Substitutions in a nanobody against a Eubacteriales helix-turn-helix protein

The target was a helix-turn-helix protein from Eubacteriales: MIKIHLSKILGEKRMSQAELARITNIRPNTISEIYNELIERINLEHLDKICEVLNCDVADLIEHIPNKRR

The starting binder was a nanobody (VHH) of 123 residues: EVQLLESGGGEVQPGGSLRLSCAASGFTFSNPTDSWYRQAPGKQREWVSIILPDGKTYYAESVKGRFTISRDNAKNTLYLQMSSLRAEDTAVYYCARWARGYIGGRYRRYDYWGQGTLVTVKP

Predicted structure:
């Protein structure tokens, strides 16, 4: 599965979704979908802007968790 | 270790100006993101301004046009020039630095906060 850590990173930096959207110039709804892990496709330009603003790597933001047999 | 120390706070009349400084000491990472936050009595800390690694600047709507963030990389110092001050600008102002890099062969992210400097806008 893919885990998106935007909520953790914004919490650590005490930045709101609205502030991130304004700084990155990404639509607020898109930021919300990433934050809530509802997004199915992600724009690479959005990843670049988010990582630049938050000073993080893509690997800090997006993590592949291996699927385990149950 | 990195330390952030704010200075330049004080009392000012409405319409006045102040310049806040945030001196960073300790090791330097290339390409930090620096910002100013403030916390008024009884309120939550709020974002004020940010300067990105490439030097682009952004401001909260409540301060846009009145405050200017800047950074002197040679002095490792962040500034906030405040003008046209209003009573609602009264707060403790904090600087923050977000950095990342390798230390001892391990990748790390570092978020540093200063202790704050008080700005009081009097009637």
């Amino acid at each position: 599965m893919i885990k998106i850590h935007l909520s953790k990173i914004l919490g650590e930096k005490r930045m709101s979704q609205a502030e991130l959207a304004r700084i990155t110039n990404i639509r607020p709804n898109t930021i919300s979908e990433i934050y809530n892990e509802l997004i199915e496709r992600i724009n690479l330009e959005h990843l670049d802007k988010i990582c630049e603003v938050l000073n993080c790597d893509v690997a800090d933001l997006i993590e592949h968790i291996p699927n385990k047999r149950r | 270790e990195v330390q952030l120390l704010e200075s330049g706070g004080g009392e000012v009349q409405p319409g006045g100006s102040l310049r806040l400084s945030c001196a960073a000491s300790g090791f330097t990472f290339s390409n930090p993101t620096d910002s100013w936050y403030r916390q008024a009595p009884g309120k939550q800390r709020e974002w004020v301004s940010i300067i990105l690694p490439d030097g682009k600047t952004y401001y909260a709507e409540s301060v846009k046009g009145r405050f200017t963030i800047s950074r002197d990389n040679a002095k490792n110092t962040l500034y906030l020039q405040m003008s046209s001050l209003r009573a609602e600008d009264t707060a403790v102002y904090y600087c923050a630095r977000w950095a990342r890099g390798y230390i001892g062969g391990r990748y790390r992210r570092y978020d540093y906060w200063g202790q704050g400097t008080l700005v009081t806008v009097k009637p």

Residues are numbered sequentially along each chain, not by an antibody scheme. Every structure and outcome here reflects a computed prediction of the interface, not a laboratory measurement.

The starting site combined the target's helical residues K13, E19, I23 and L54 with its loop residues R14, M15, N55 and C56. From the binder's framework, Y37 hydrogen-bonded to the backbone of target K13 and lay against R14, while W47 covered target E19 and I23. The binding loops CDR2 and CDR3 supplied the other main contacts. Each step was made on the best design so far, called the reference, and judged against it.

Step 1. W98V with Y107K, both in CDR3, was predicted to be unfavorable for binding. Binder W98 had rested against target K13, M15, L54 and N55, whereas Y107 only grazed target D57. The variant could not be placed confidently. Valine probably could not fill the space of a tryptophan ring, although the effects of the two substitutions could not be separated.

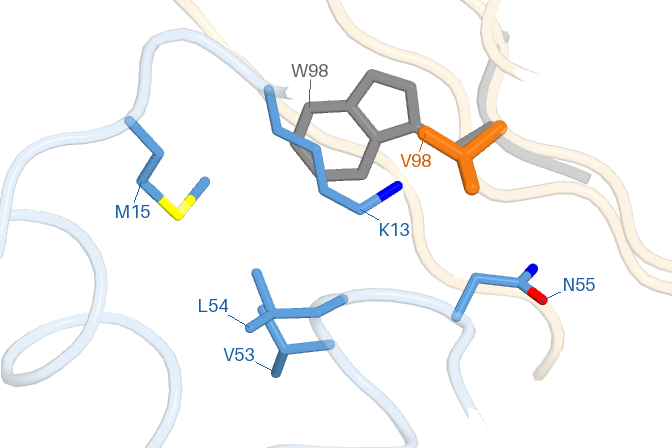
W98V, overlaid on the earlier pose near target K13, M15, L54 and N55, with the old side chain gray, the new one orange and target residues blue. These views use one predicted model apiece and draw its polar contacts as dashes; the text follows the consensus of the predictions, so the two can differ.

Step 2. My read on the prediction for W98D with D111K, both in CDR3: probably a large loss in affinity. Binder D111 had formed a salt bridge with target K13, so a lysine there could turn attraction into repulsion. Aspartate at 98 meanwhile offered a charge to a partly hydrophobic patch. Either might explain why no reliable pose emerged.

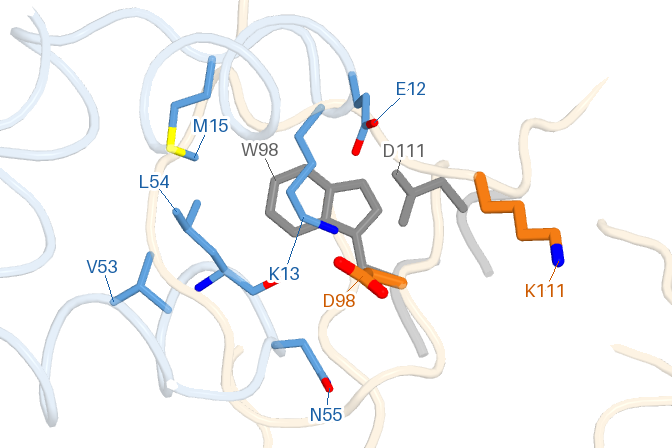
W98D and D111K, overlaid on the earlier pose near target E12, K13, M15 and L54.

Step 3. Against the target, the variant with I50V in CDR2 and R109V in CDR3 was predicted to perform far worse than the reference. Binder I50 had touched target I23, and binder R109 had reached target C56. Both side chains became shorter, and one lost its charge. Reduced reach was a plausible cause, but the variant's placement was too uncertain to confirm it.

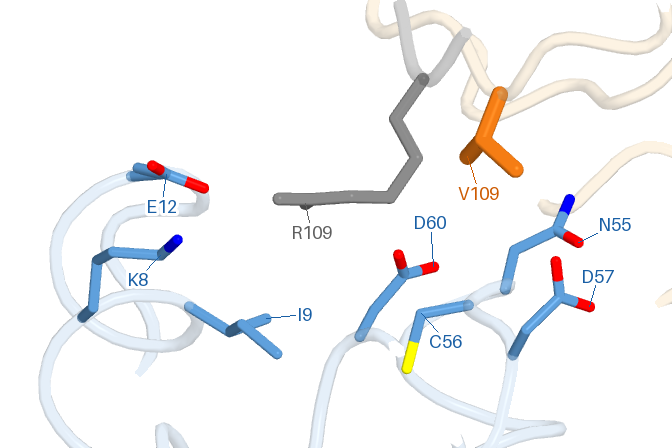
R109V with target K8, E12, C56, D57 and D60.

Step 4. With P53H in CDR2 and R100S in CDR3, the binder was expected to hold the target less avidly. The new histidine lay against target E52 and hydrogen-bonded to it, where proline had made no lasting contact. Serine, however, lost the hydrogen bond from binder R100 to target N55. Gaining a contact in one loop evidently did not offset the costs of the pair, and the starting design remained the reference.

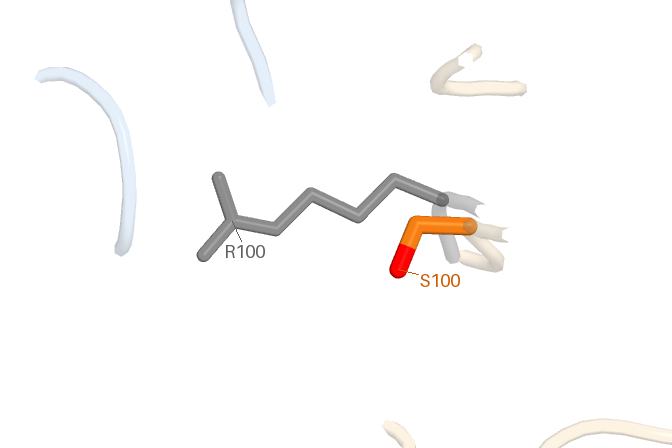
R100S, with the old binder laid onto the new pose and no target residue near enough to draw.

Step 5. Due to D54S in CDR2, the modelled interaction was reinforced. Aspartate had made no consistent contact, whereas serine hydrogen-bonded to target E52. Binder T33 also gained a hydrogen bond to that glutamate's backbone. A small, neutral side chain probably suited this acidic neighbor better than another negative charge did. D54S was carried forward in the new reference.

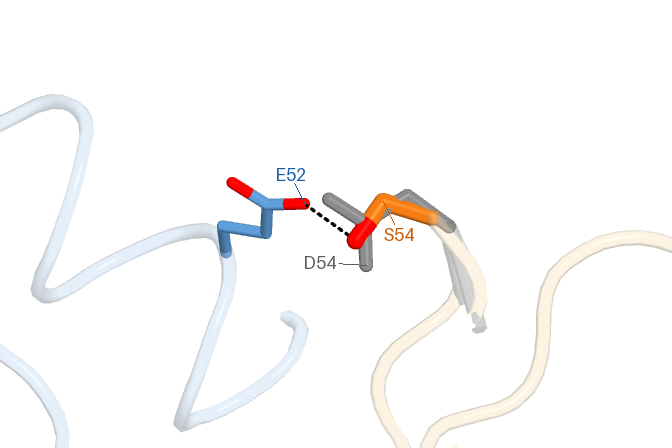
D54S beside target E52.

Step 6. R100F with R109K was predicted to be strongly unfavorable for binding. In the reference, binder R100 lay along target N55, C56 and D57, hydrogen-bonding to N55 and the C56 backbone and forming a salt bridge with D57. Binder R109 paired with target E12 and D60. The variant had no dependable pose. Phenylalanine cannot supply those polar bonds, and lysine keeps the charge without arginine's broad hydrogen-bonding head, so both may have contributed.

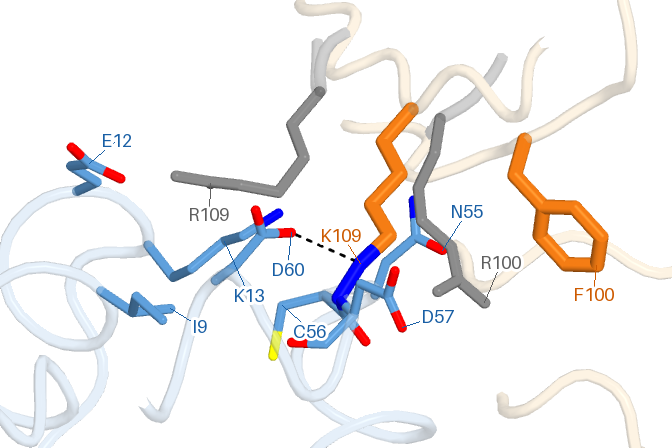
R100F and R109K with target E12, N55, C56, D57 and D60.

Step 7. The prediction for R100W read as a probable large loss in affinity. This substitution isolated binder position 100, and it was enough to leave the complex without a trustworthy arrangement. Tryptophan is large but uncharged, which suggested that bulk could not replace arginine's bonds to target N55, C56 and D57.

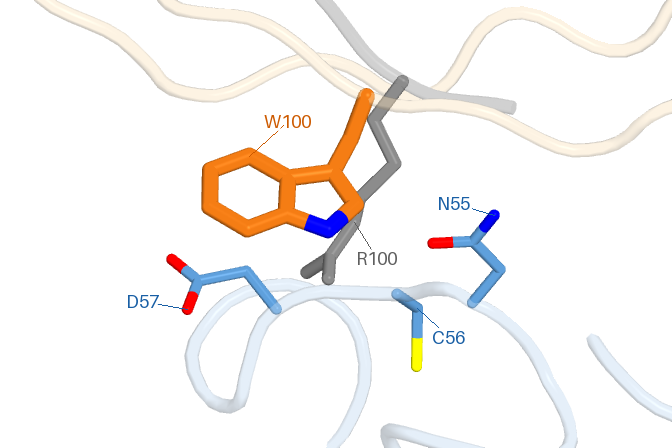
R100W beside target N55, C56 and D57.

Step 8. The variant with P53A and Y58T, both in CDR2, performed worse than the reference in the prediction. Threonine kept tyrosine's contact with target I23 and added R22, while alanine lost proline's faint contacts with target E52 and N55. Elsewhere, the hydrogen bonds from binder T33 to target N55 and from binder S54 to target E52 disappeared, as did the packing of binder R100 against target D57. Removing a rigid proline may have shifted the loop, though Y58T could have shared the blame.

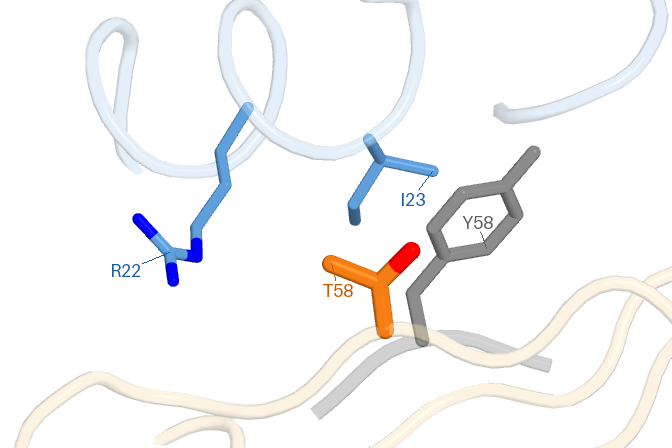
Y58T beside target R22 and I23.

Step 9. With T33V in CDR1 and Y58H in CDR2, the binder was expected to grip the target more avidly. Valine gave up threonine's hydrogen bonds to target N55 and the E52 backbone, and simply leaned on N55. Histidine met target I23 as tyrosine had. Binder S54 lost its hydrogen bond to target E52, and binder R100 its packing against target D57. These contacts did not explain the gain. Both substitutions joined D54S in the reference.

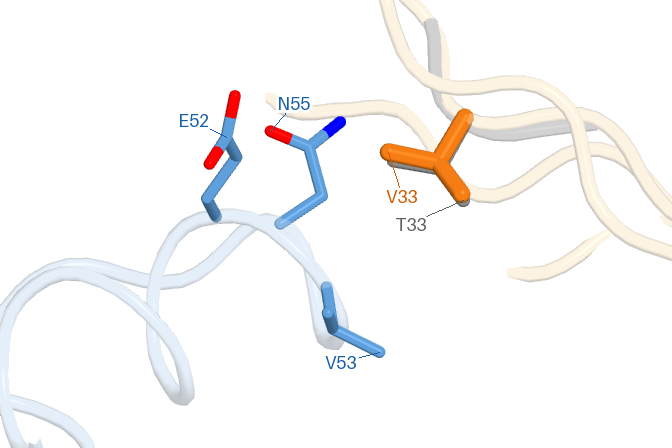
T33V with target E52, V53 and N55.

Step 10. P32Y in CDR1 left the computed interaction essentially undisturbed. Proline and tyrosine each only brushed target N55, so this position probably lay at the rim of the interface, where a larger ring found little to engage. The substitution was not kept.

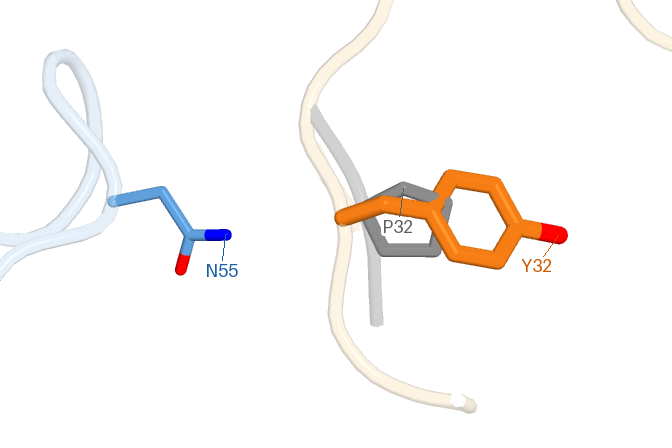
P32Y beside target N55.

Step 11. R100T was computed to be highly unfavorable for binding. Threonine still touched target N55, but the hydrogen bonds to N55 and the C56 backbone were gone, along with the salt bridge to D57. A short polar side chain apparently lacked both the reach and the charge to engage this target loop.

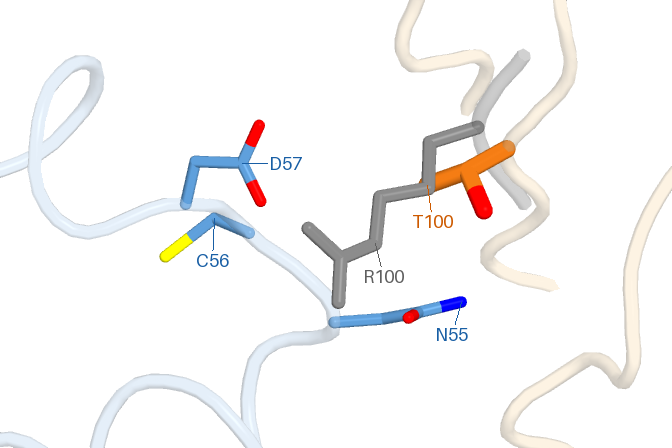
R100T with target N55, C56 and D57.

Step 12. My read on V33F with R100H: probably a steep drop in predicted affinity. Binder V33 had sat against target N55, which binder R100 also held, and the variant gave no convincing pose. Phenylalanine may have crowded that spot, while histidine is shorter than arginine and mostly neutral. Since replacing R100 alone had been so costly, this step said little about V33F.

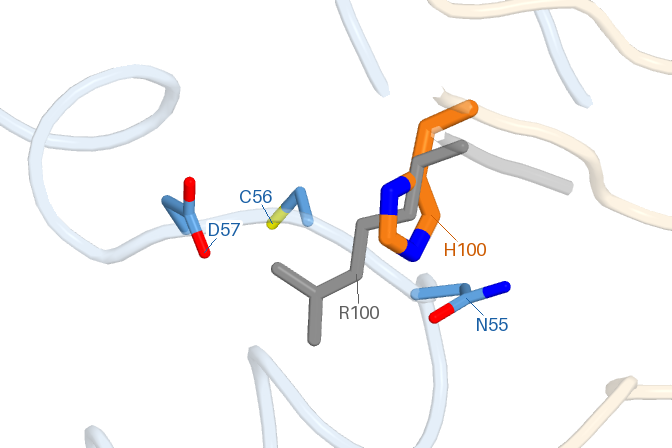
R100H, overlaid on the earlier pose beside target N55, C56 and D57.

Step 13. Against the target, the variant with R109D and D111W was modelled as performing far worse than the reference. Its position on the target was unresolved. Binder R109 had bridged to target E12 and D60 despite the nearby positive charges of K8 and K13, and aspartate would probably repel those acidic partners. Tryptophan at 111 also removed the charge that had paired with target K13.

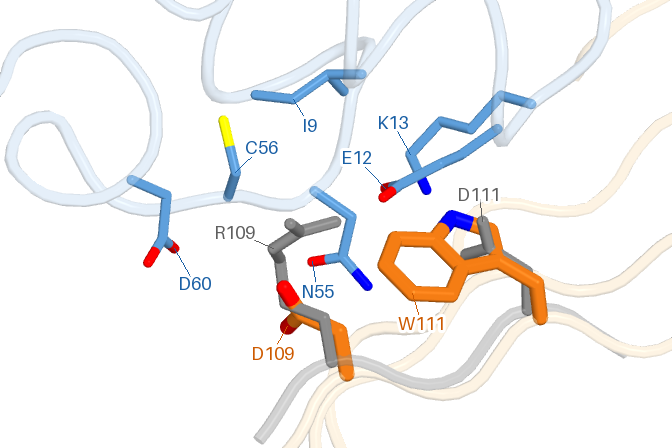
R109D and D111W with target E12, K13, C56 and D60.

Step 14. With P32S and W98D, the binder was expected to bind much less avidly. Binder W98 had covered target K13, M15 and L54, with its backbone hydrogen-bonded to N55, and no credible pose was found for the variant. The peripheral position 32 had tolerated tyrosine, so losing the aromatic surface at 98 seemed the likelier cause, though it was not isolated.

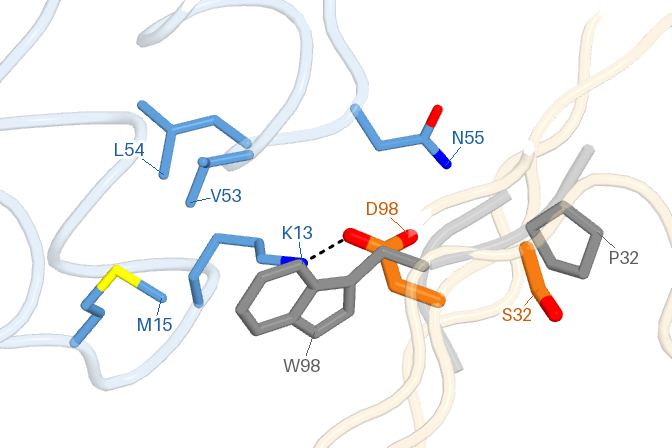
W98D and P32S with target K13, M15, V53, L54 and N55.

Step 15. After the reversion V33T, the predicted interaction was about as strong as before. Threonine kept the contact with target N55 and recovered hydrogen bonds to it and to the E52 backbone, while binder P53 settled against target E52. Such bonds may add little because polar groups must give up water to form them. The tie also pointed to Y58H as the likely source of the gain in step 9. The reference kept valine.

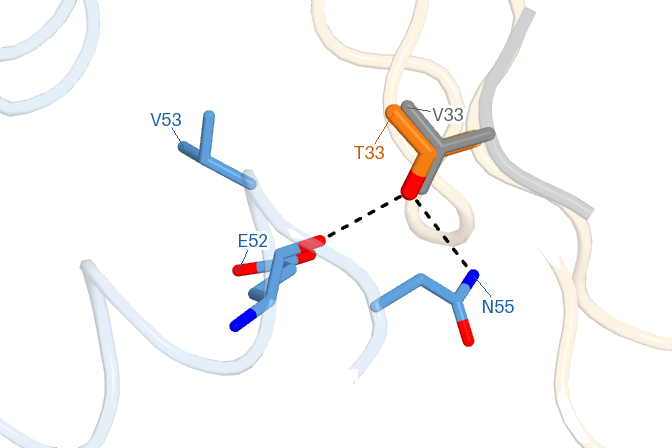
V33T beside target E52, V53 and N55.

Step 16. S54R in CDR2 was predicted to be very unfavorable for binding. Serine had only skimmed target E52, and arginine made no lasting target contact despite its complementary charge. The salt bridge from binder framework residue E61 to target R22 also vanished. The long side chain may have disturbed how the binder sat, although the local contacts did not account for so large a loss.

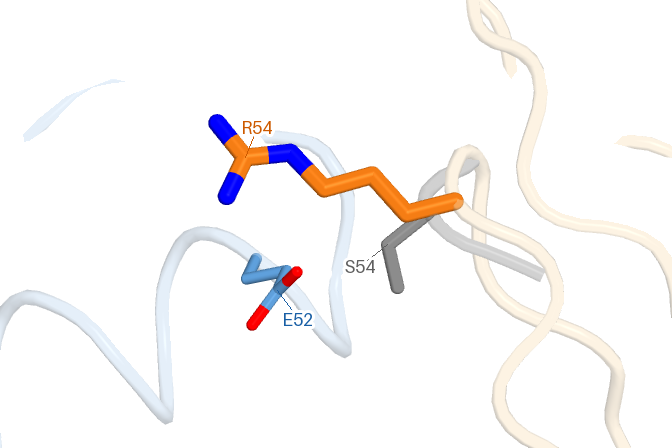
S54R beside target E52.

Step 17. My read on the prediction for R100Y: probably a severe loss in affinity. The variant could not be positioned with confidence. Tyrosine's hydroxyl can form hydrogen bonds, but on a rigid, neutral ring it seemingly could not reproduce arginine's hold on target N55, C56 and D57.

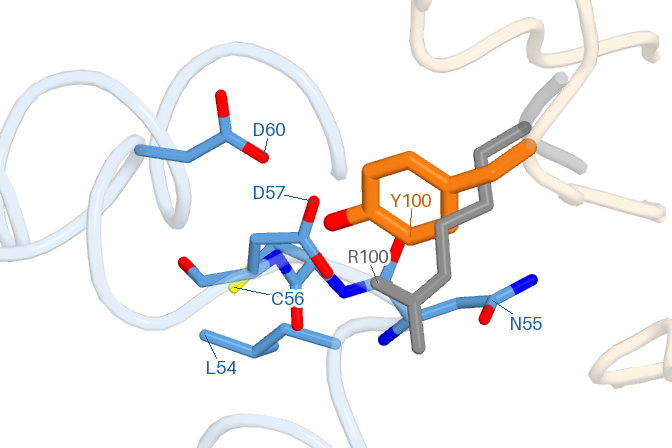
R100Y with target L54, N55, C56, D57 and D60.

Step 18. Against the target, the D111Y variant was predicted to perform far worse than the reference, and its pose was unreliable. Binder D111 had paired with target K13 while lying near the negatively charged target E12. This single substitution suggested that the salt bridge, or aspartate's compact size, mattered more than any relief from that repulsion.

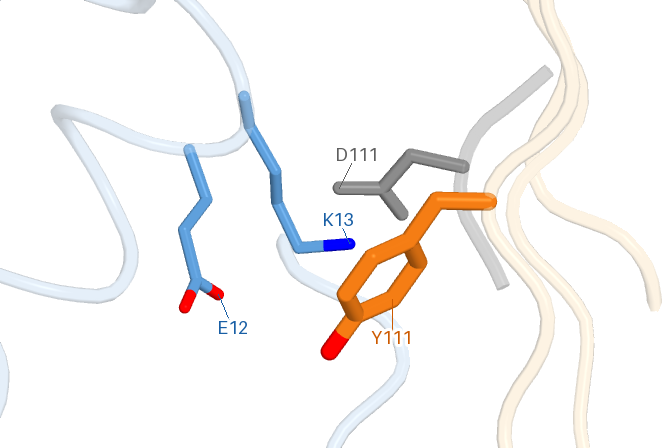
D111Y beside target E12 and K13.

The best design came from step 9 and carried T33V, D54S and Y58H: EVQLLESGGGEVQPGGSLRLSCAASGFTFSNPVDSWYRQAPGKQREWVSIILPSGKTHYAESVKGRFTISRDNAKNTLYLQMSSLRAEDTAVYYCARWARGYIGGRYRRYDYWGQGTLVTVKP

It was predicted to bind far better than the starting design, with moderate confidence in the modelled interface.

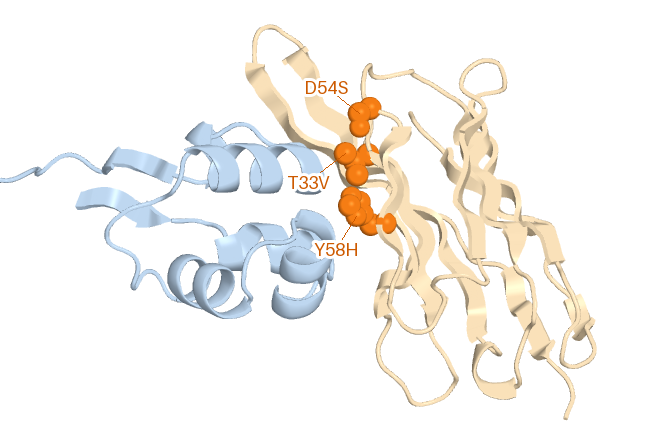
The final complex, with the target pale blue, the binder pale orange and the side chains changed by T33V, D54S and Y58H as orange spheres.

For this target, the predictions favored a CDR3 with well-placed charges. The clearest requirement was arginine at binder position 100, facing target N55, C56 and D57, followed by aspartate at 111, facing target K13. They also supported keeping binder W98 over target K13, M15 and L54, and binder R109 between target E12 and D60, although those two were changed only in pairs.

Around that core, the predictions favored a small, neutral serine at binder position 54 near target E52, and probably histidine at binder position 58 against target I23. Binder position 33 accepted valine or threonine, and 32 accepted proline or tyrosine. The framework residues Y37, W47, E61 and W113 also made contacts but were never varied. The changes to avoid were aromatic or short side chains at 100, aromatic or positive ones at 111, arginine at 54 and, less certainly, smaller or acidic replacements at 98 and 109.